# Design review: a minibinder for a Sorangium cellulosum DUF488 family protein

Target, the DUF488 family protein: MIARYQIVRGRRRDGDPLPEGKRYDTRKHTQHVLRPTPEIVEAFLSDPSQAGFERFRAAYIAVLDQRFAEQASRFDALAQEARQGDVFLGCNCPTARQPDVRRCHTSLALEYLARKYPDLEVRFAAR

Starting binder, 64 residues: MKQEILLKIDQIGADIFDKTFQKLLKYFDENGVKDEDIDYDEMYKIVYRIKKEFEETMQKLLNQ

Folding the sequences together gives this model.
């Protein structure tokens, strides 16, 4: 199964314990294959409108498409881990600056993986 | 093979951050440190730097 989790800078709430399984930090400054670029994140944070989100979504999908074409084995290895156990993609969202997890790159990454690997159990955030 | 090792480094990096942060907060609770006395921003910077140093060092060693 693959889902997201929140990387917190404080105490975790009782209803949101640290998930058991393989956790990955996918934030912009990491080397994870699902990371967004700093430029598209900063552009979205500067214009968090619906139009700003649509531009972010399109730009992020284009980044993933290029990486899928060039580094498909990294996506395949992640997908295989999700077939064998529980995988969690980390981001800071929800935060005051980005309260809607559906606009987070991790949610977009889950949509992308569901399309590329239809056999994966993908769990989307309810919030 | 190489991509599996890179994923493992990323997984260990997440564990370093998440578990170190939890252990520090548990230690503070056990020693009666009040939440108002914890500088969360500074604690975050330190723990995140440890995570980054691990990831960068391991990635450098793999590219030698």
């Amino acid at each position: 199964m693959i889902a997201r989790y929140q990387i917190v800078r404080g105490r975790r709430r009782d209803g949101d314990p640290l998930p058991e399984g393989k956790r990955y930090d996918t934030r912009k400054h990491t080397q994870h294959v699902l990371r967004p670029t700093p430029e598209i994140v900063e552009a979205f944070l500067s214009d968090p409108s619906q139009a700003g989100f649509e531009r972010f979504r399109a730009a992020y999908i284009a980044v993933l498409d290029q990486r899928f074409a060039e580094q498909a084995s990294r996506f395949d290895a992640l997908a295989q881990e999700a077939r064998q156990g529980d995988v969690f993609l980390g981001c800071n969202c929800p935060t005051a600056r980005q309260p809607d997890v559906r606009r987070c790159h991790t949610s977009l990454a889950l949509e992308y993986l569901a399309r590329k690997y239809p056999d994966l159990e993908v769990r989307f955030a309810a919030r | 093979m190489k991509q599996e090792i890179l994923l493992k480094i990323d997984q260990i990096g997440a564990d370093i951050f998440d578990k170190t942060f939890q252990k520090l907060l548990k230690y503070f609770d056990e020693n009666g440190v009040k939440d108002e006395d914890i500088d969360y921003d500074e604690m975050y910077k330190i723990v995140y730097r440890i995570k980054k140093e691990f990831e960068e060092t391991m990635q450098k060693l793999l590219n030698q």

The target site centres on strand residues Tyr5 and Lys22 to Asp25. Its loops present Arg9, Arg11, Arg27 and His29 to His32, and a helical stretch contributes Ser73, Arg74, Ala77, Leu78 and Glu81. The binder's first helix spans the helical patch, the strands and the Arg9 loop, while its second runs from target Arg9 to Gln31.

All structures and binding outcomes here are computed predictions, with no assay behind them. Each variant changes the baseline, meaning the best binder design so far.

## Charged contacts on both helices

The variant changing lysine 19 to aspartate and lysine 52 to glutamate is predicted to bind more weakly than the starting design. Asp19 replaces a like-charge approach to target Arg23 with a salt bridge, but Glu52 loses the hydrogen bond to the target's His29 backbone. That loss may outweigh the new pairing.

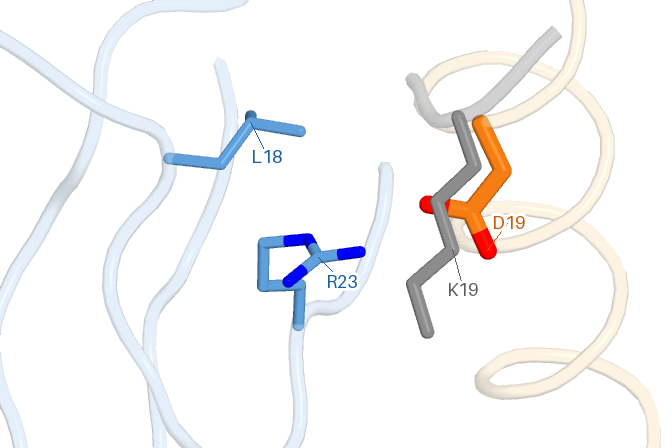
Lysine 19 to aspartate near target Leu18 and Arg23, with the old side chain gray, the new one orange and target residues blue. Here and below, any dashes link polar atoms that lie close in one sampled model; the text goes by what most predictions agree on, which may be fewer bonds.

Introduced together, aspartate 10 to isoleucine and lysine 52 to glycine are a predicted setback for binding. Asp10 normally rests against target Tyr24 and His32, but this variant cannot be placed reliably. Glycine removes the side chain that reaches target His29 and may also loosen the second helix.

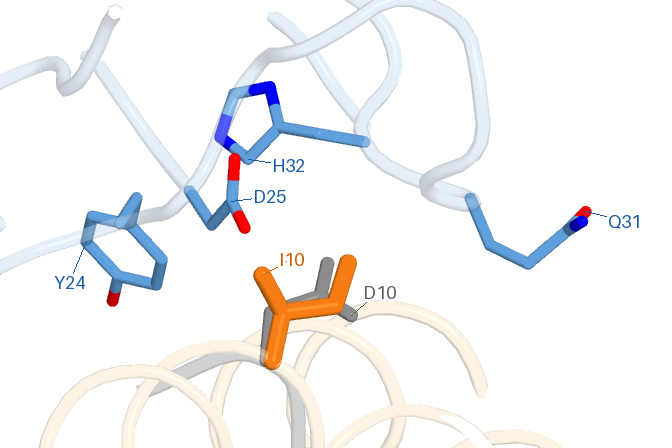
Aspartate 10 to isoleucine near target Tyr24 and His32.

For tyrosine 48 to glutamate with lysine 51 to glutamine, predicted binding is up. Where Tyr48 only grazes the site, Glu48 forms a salt bridge with target Arg27 and lies against His29. Gln51 trades a salt bridge to target Asp25 for hydrogen bonds to Asp25 and His29. Elsewhere, binder Gln3, Asp10 and Gln11 gain polar contacts while Tyr40 and Lys52 lose theirs. The pair seems a better match for this polar loop, and both changes enter the baseline.

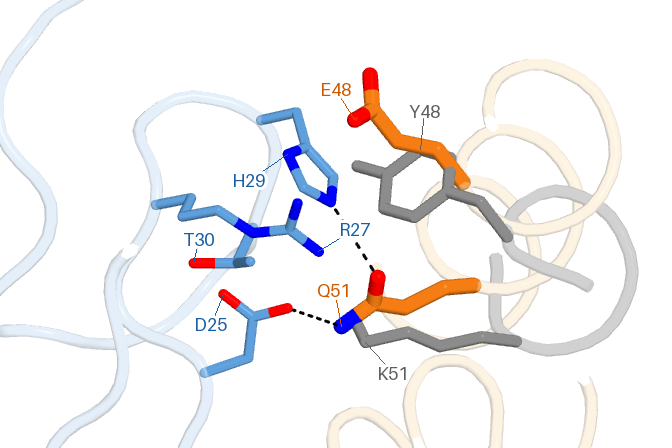
Tyrosine 48 to glutamate and lysine 51 to glutamine near target Asp25, Arg27 and His29.

The variant with glutamine 11 to aspartate and glutamine 51 to phenylalanine is modelled as a far weaker binder than the baseline. No dependable pose emerges. Baseline Gln11 hydrogen-bonds to target Tyr24, and Gln51 to target Asp25 and His29. Aspartate may be too short for the first role, and phenylalanine cannot fill the second.

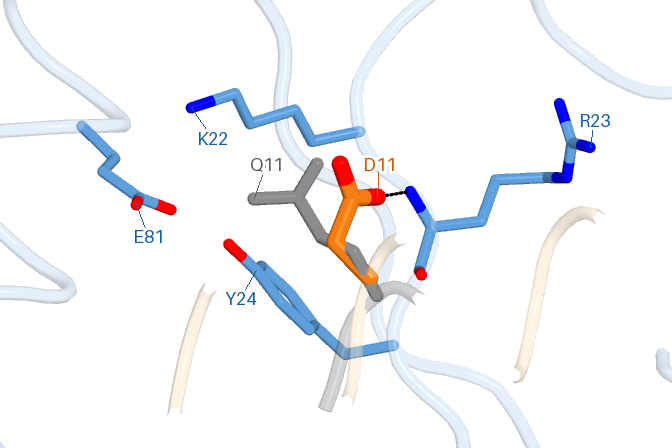
Glutamine 11 to aspartate near target Lys22, Tyr24 and Glu81.

## The nonpolar face of the first helix

Changing leucine 6 to proline, phenylalanine 17 to alanine and phenylalanine 21 to tyrosine hurts predicted binding badly. The original residues cover target Arg74, Ile7 and Arg27, and Arg9 and Gly10, respectively. The variant's placement is uncertain, plausibly because proline disrupts the helix and alanine removes a broad packing surface.

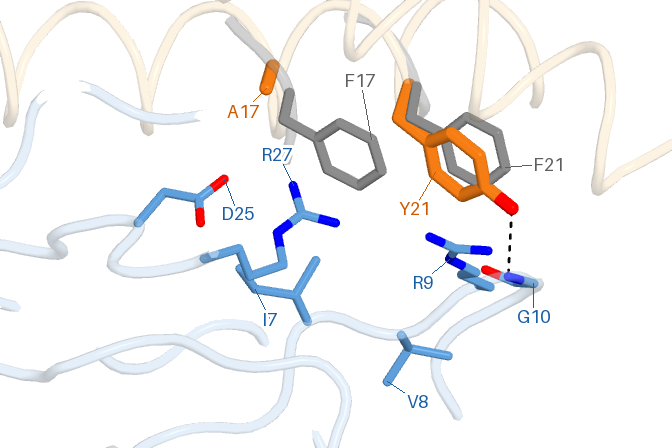
Phenylalanine 17 to alanine and phenylalanine 21 to tyrosine near target Ile7, Arg9, Gly10 and Arg27.

The variant with leucine 7 to glutamate, phenylalanine 21 to tyrosine and aspartate 35 to asparagine is expected to bind more weakly. Leu7 nestles among target Tyr24, Ala77, Leu78 and Glu81, whereas Glu7 meets only the like-charged Glu81, a likely cost. Tyr21 keeps its packing and adds a hydrogen bond to the target's Arg9 backbone. Asn35 reduces a salt bridge with target Arg11 to a hydrogen bond.

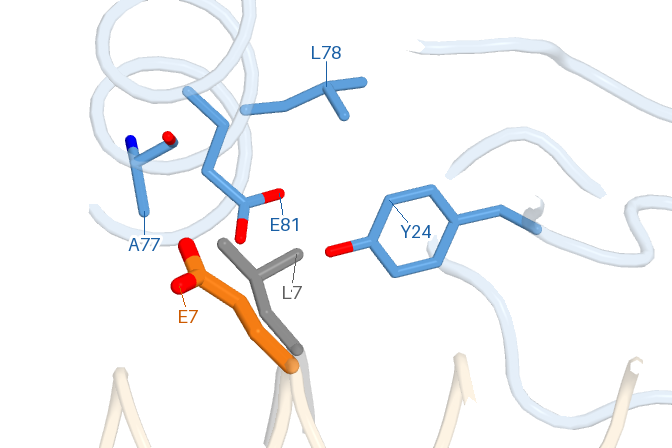
Leucine 7 to glutamate near target Tyr24, Ala77, Leu78 and Glu81.

## The central strand and the Arg27 loop

Aspartate 15 to tyrosine with glutamate 55 to leucine is a setback for computed binding. Tyr15 only brushes target Arg23, giving up a salt bridge. Leu55 stays against target Thr30 but loses Gln31, including a backbone hydrogen bond. Either lost polar contact could matter.

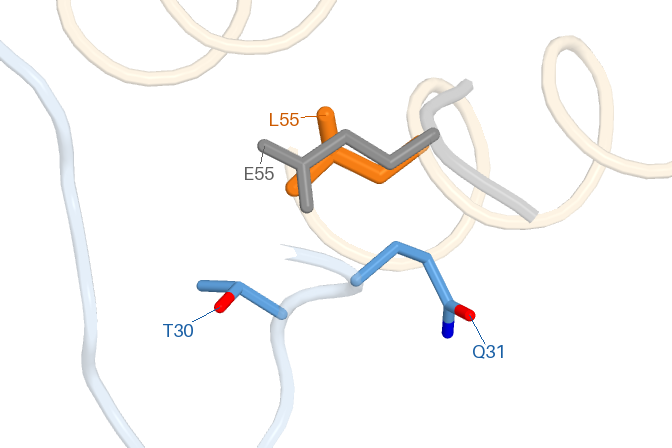
Glutamate 55 to leucine near target Thr30 and Gln31.

With alanine 14 to tyrosine, aspartate 18 to glutamate and glutamate 48 to tyrosine, predicted binding is sharply down. The binder finds no convincing position. Ala14 sits against target Arg23 and Tyr24, probably with too little room for a ring. The other changes put at risk Asp18's bonds to target Tyr5 and Arg23, and remove the charge paired with target Arg27.

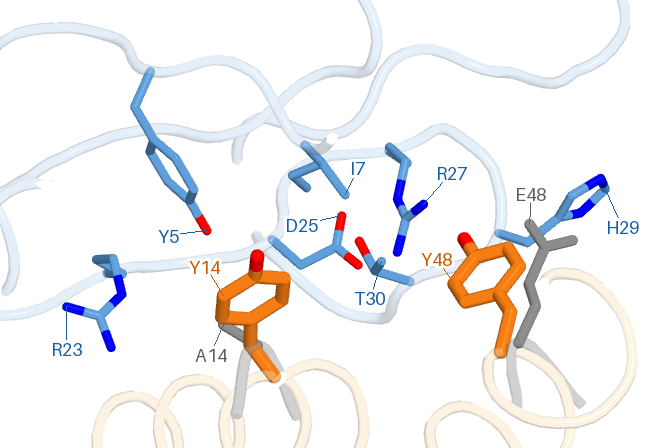
Alanine 14 to tyrosine and glutamate 48 to tyrosine near target Tyr5, Arg23, Arg27 and His29.

The variant with glutamine 22 to aspartate and glutamate 48 to phenylalanine is predicted to be a far weaker binder. Position 22 hardly engages the target in either form. Phe48 lies against target Arg27 and His29 but cannot form the salt bridge, which suggests that charge matters more than bulk here.

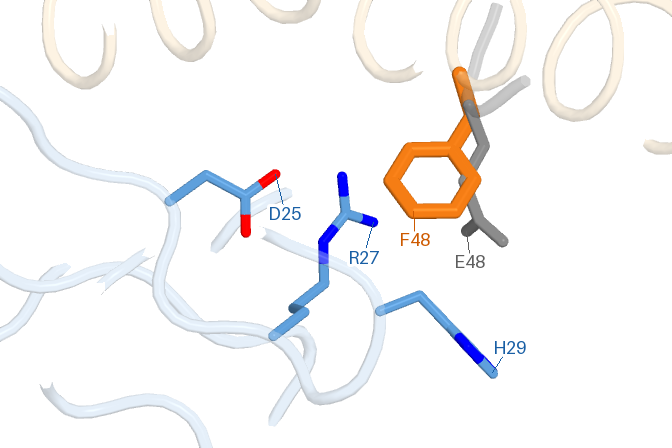
Glutamate 48 to phenylalanine near target Arg27 and His29.

Changing glutamine 11 to serine and alanine 14 to leucine greatly hurts modelled binding. Ser11 hydrogen-bonds to the target's Arg23 backbone instead of Tyr24. Leu14 reaches further than alanine, to target Tyr5, Ile7 and Asp25, but the binder shifts and its Leu7 leaves target Tyr24. The extra bulk may lever the helix out of place.

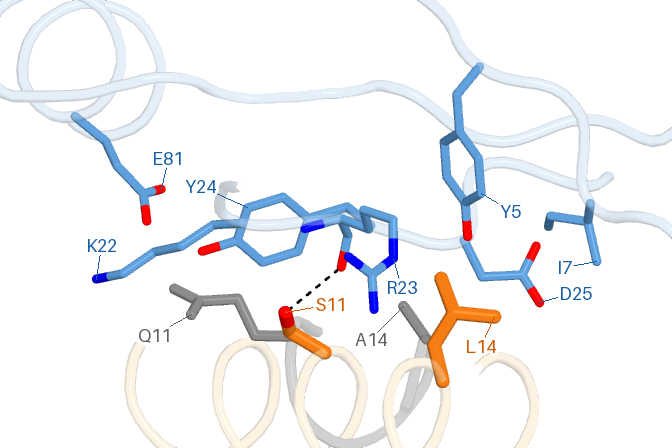
Glutamine 11 to serine and alanine 14 to leucine near target Tyr5, Ile7, Arg23 and Tyr24.

## The Arg9 loop and the Gln31 edge

The variant with phenylalanine 21 to arginine, glutamate 48 to aspartate and glutamate 55 to lysine is expected to bind far more weakly. Arg21 hydrogen-bonds to the target backbone from Val8 to Gly10. Asp48 keeps the bridge to target Arg27 but leaves His29, and Lys55 loses target Gln31. The new bonds apparently fail to repay the lost aromatic packing and loop contacts.

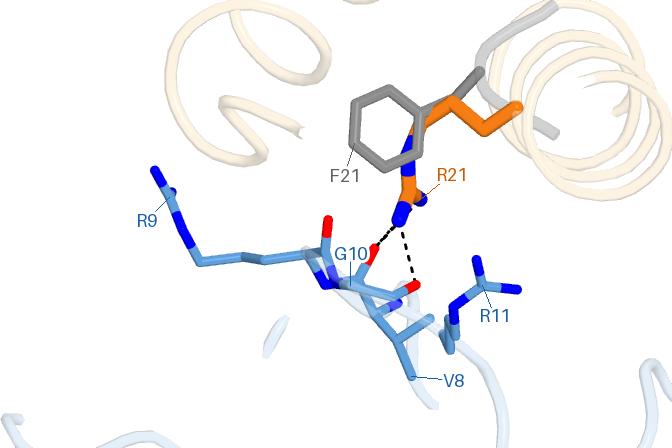
Phenylalanine 21 to arginine near target Val8, Arg9, Gly10 and Arg11.

Together, leucine 25 to serine and glutamate 55 to leucine are about neutral for predicted binding, so the baseline stands. Ser25 keeps target Arg11 but loses Gly10, and Leu55 again holds only target Thr30. This tolerance suggests that aspartate 15 to tyrosine is the costlier change in the earlier Leu55 variant.

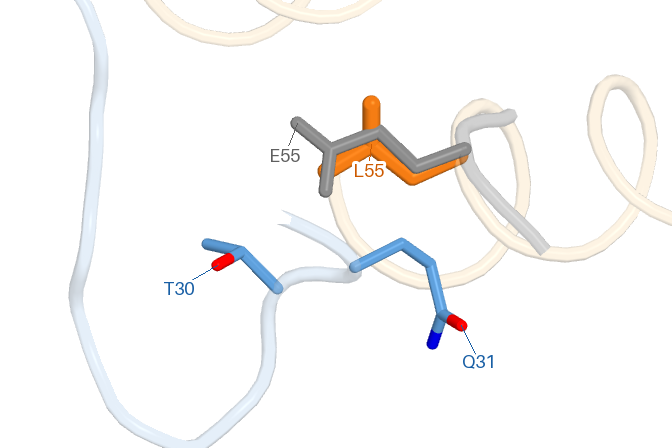
Glutamate 55 to leucine beside target Thr30 and Gln31.

## Around target Tyr5 and Tyr24

For aspartate 10 to tyrosine, aspartate 18 to phenylalanine and glutamine 59 to tryptophan, computed binding is down steeply. Rings replace the acids paired with target Arg74 and Arg23, as well as the glutamine against target Gln31. Lost charge pairing and crowding are both plausible, but there is no trustworthy pose to distinguish them.

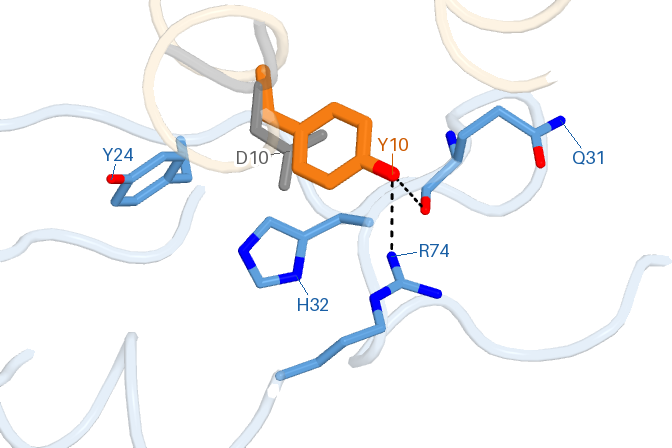
Aspartate 10 to tyrosine near target Tyr24, His32 and Arg74.

The variant with glutamine 11 to serine, aspartate 18 to glutamate and aspartate 35 to glutamate is modelled as a much weaker binder. Glu35 preserves the bridge to target Arg11, but Ser11 loses target Lys22 and the Tyr24 hydrogen bond. Glu18 touches only target Leu18, abandoning Tyr5 and Arg23. Length therefore seems to matter at position 18 even when charge is conserved.

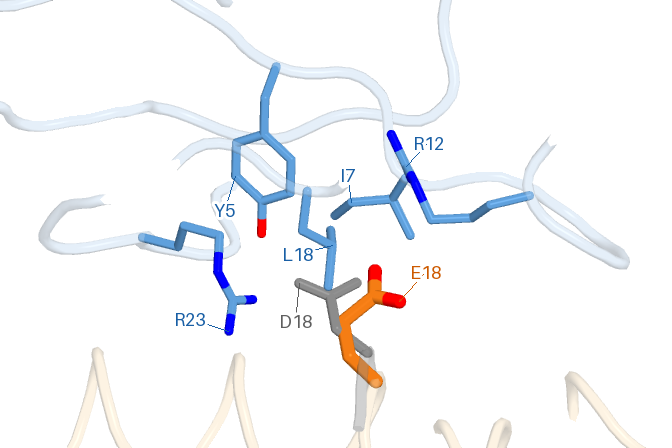
Aspartate 18 to glutamate near target Tyr5, Leu18 and Arg23.

Changing methionine 1 to asparagine, alanine 14 to serine and tyrosine 44 to arginine helps predicted binding, and all three join the baseline. Ser14 remains small while adding hydrogen bonds to the target backbone at Arg23 and Asp25. Position 1 makes no lasting contact either way, and Arg44 gives up a hydrogen bond to target Arg27 while sitting beside the like-charged Arg9. Serine is the likeliest contributor, though no variant isolates it.

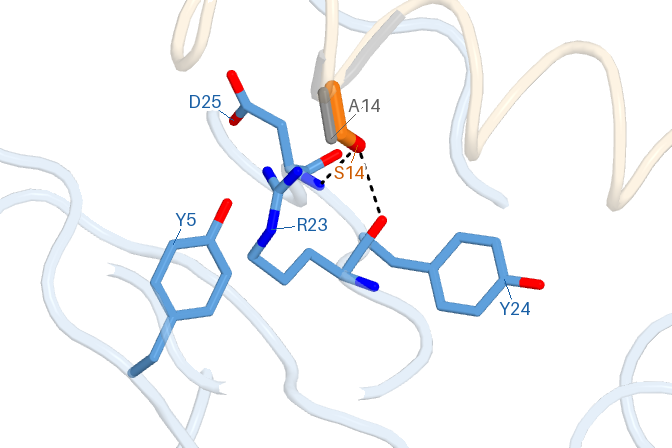
Alanine 14 to serine near target Arg23, Tyr24 and Asp25.

## The helical patch and the rim

The variant with glutamine 3 to glutamate and glutamine 59 to isoleucine is expected to bind more strongly, and both changes are kept. Glu3 retains the hydrogen bond to target Ser73 and adds contact with Arg74, where opposite charges may help although no salt bridge appears. Ile59 meets target Gln31 just as glutamine does, so the contacts do not explain any benefit there.

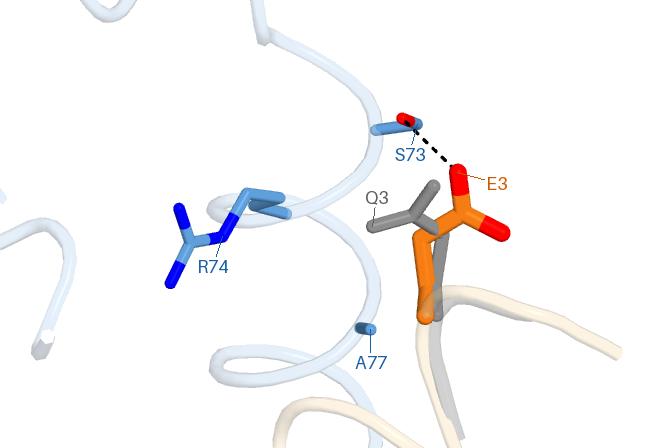
Glutamine 3 to glutamate near target Ser73, Arg74 and Ala77.

## The whole interface

This last variant is the best overall, with a confidently modelled interface and far better predicted binding than the start. It carries Asn1, Glu3, Ser14, Arg44, Glu48, Gln51 and Ile59.

Final binder: NKEEILLKIDQIGSDIFDKTFQKLLKYFDENGVKDEDIDYDEMRKIVERIQKEFEETMIKLLNQ

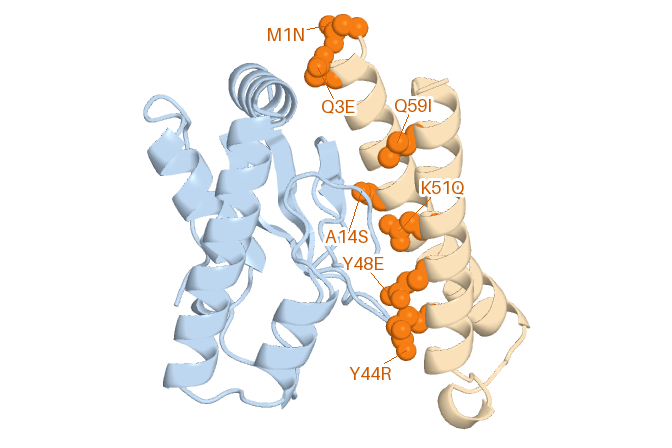
The final complex, with the target pale blue, the binder pale orange and side chains that differ from the start as orange spheres.

The predictions favor acids facing the target's arginines: binder Asp15 and Asp18 at Arg23, Glu48 at Arg27, and Glu3 and Asp10 near Arg74. Binder Asp29 and Asp35 also pair with target Arg11. Nonpolar support comes from Leu7 against target Tyr24 and the helical patch, and from Phe17 and Phe21 over the Arg9 loop. At the centre, they favor a small residue at 14, preferably serine for its bonds to the target backbone, with glutamines at 11 and 51. Binder positions 25 and 55 appear more forgiving.

The predictions disfavor bulk at binder position 14, a longer or aromatic residue at 18, an acid at 7, shorter side chains at 11, rings in place of the paired acids, and proline or glycine within the helices. Because every variant combines changes, each of these preferences remains an inference.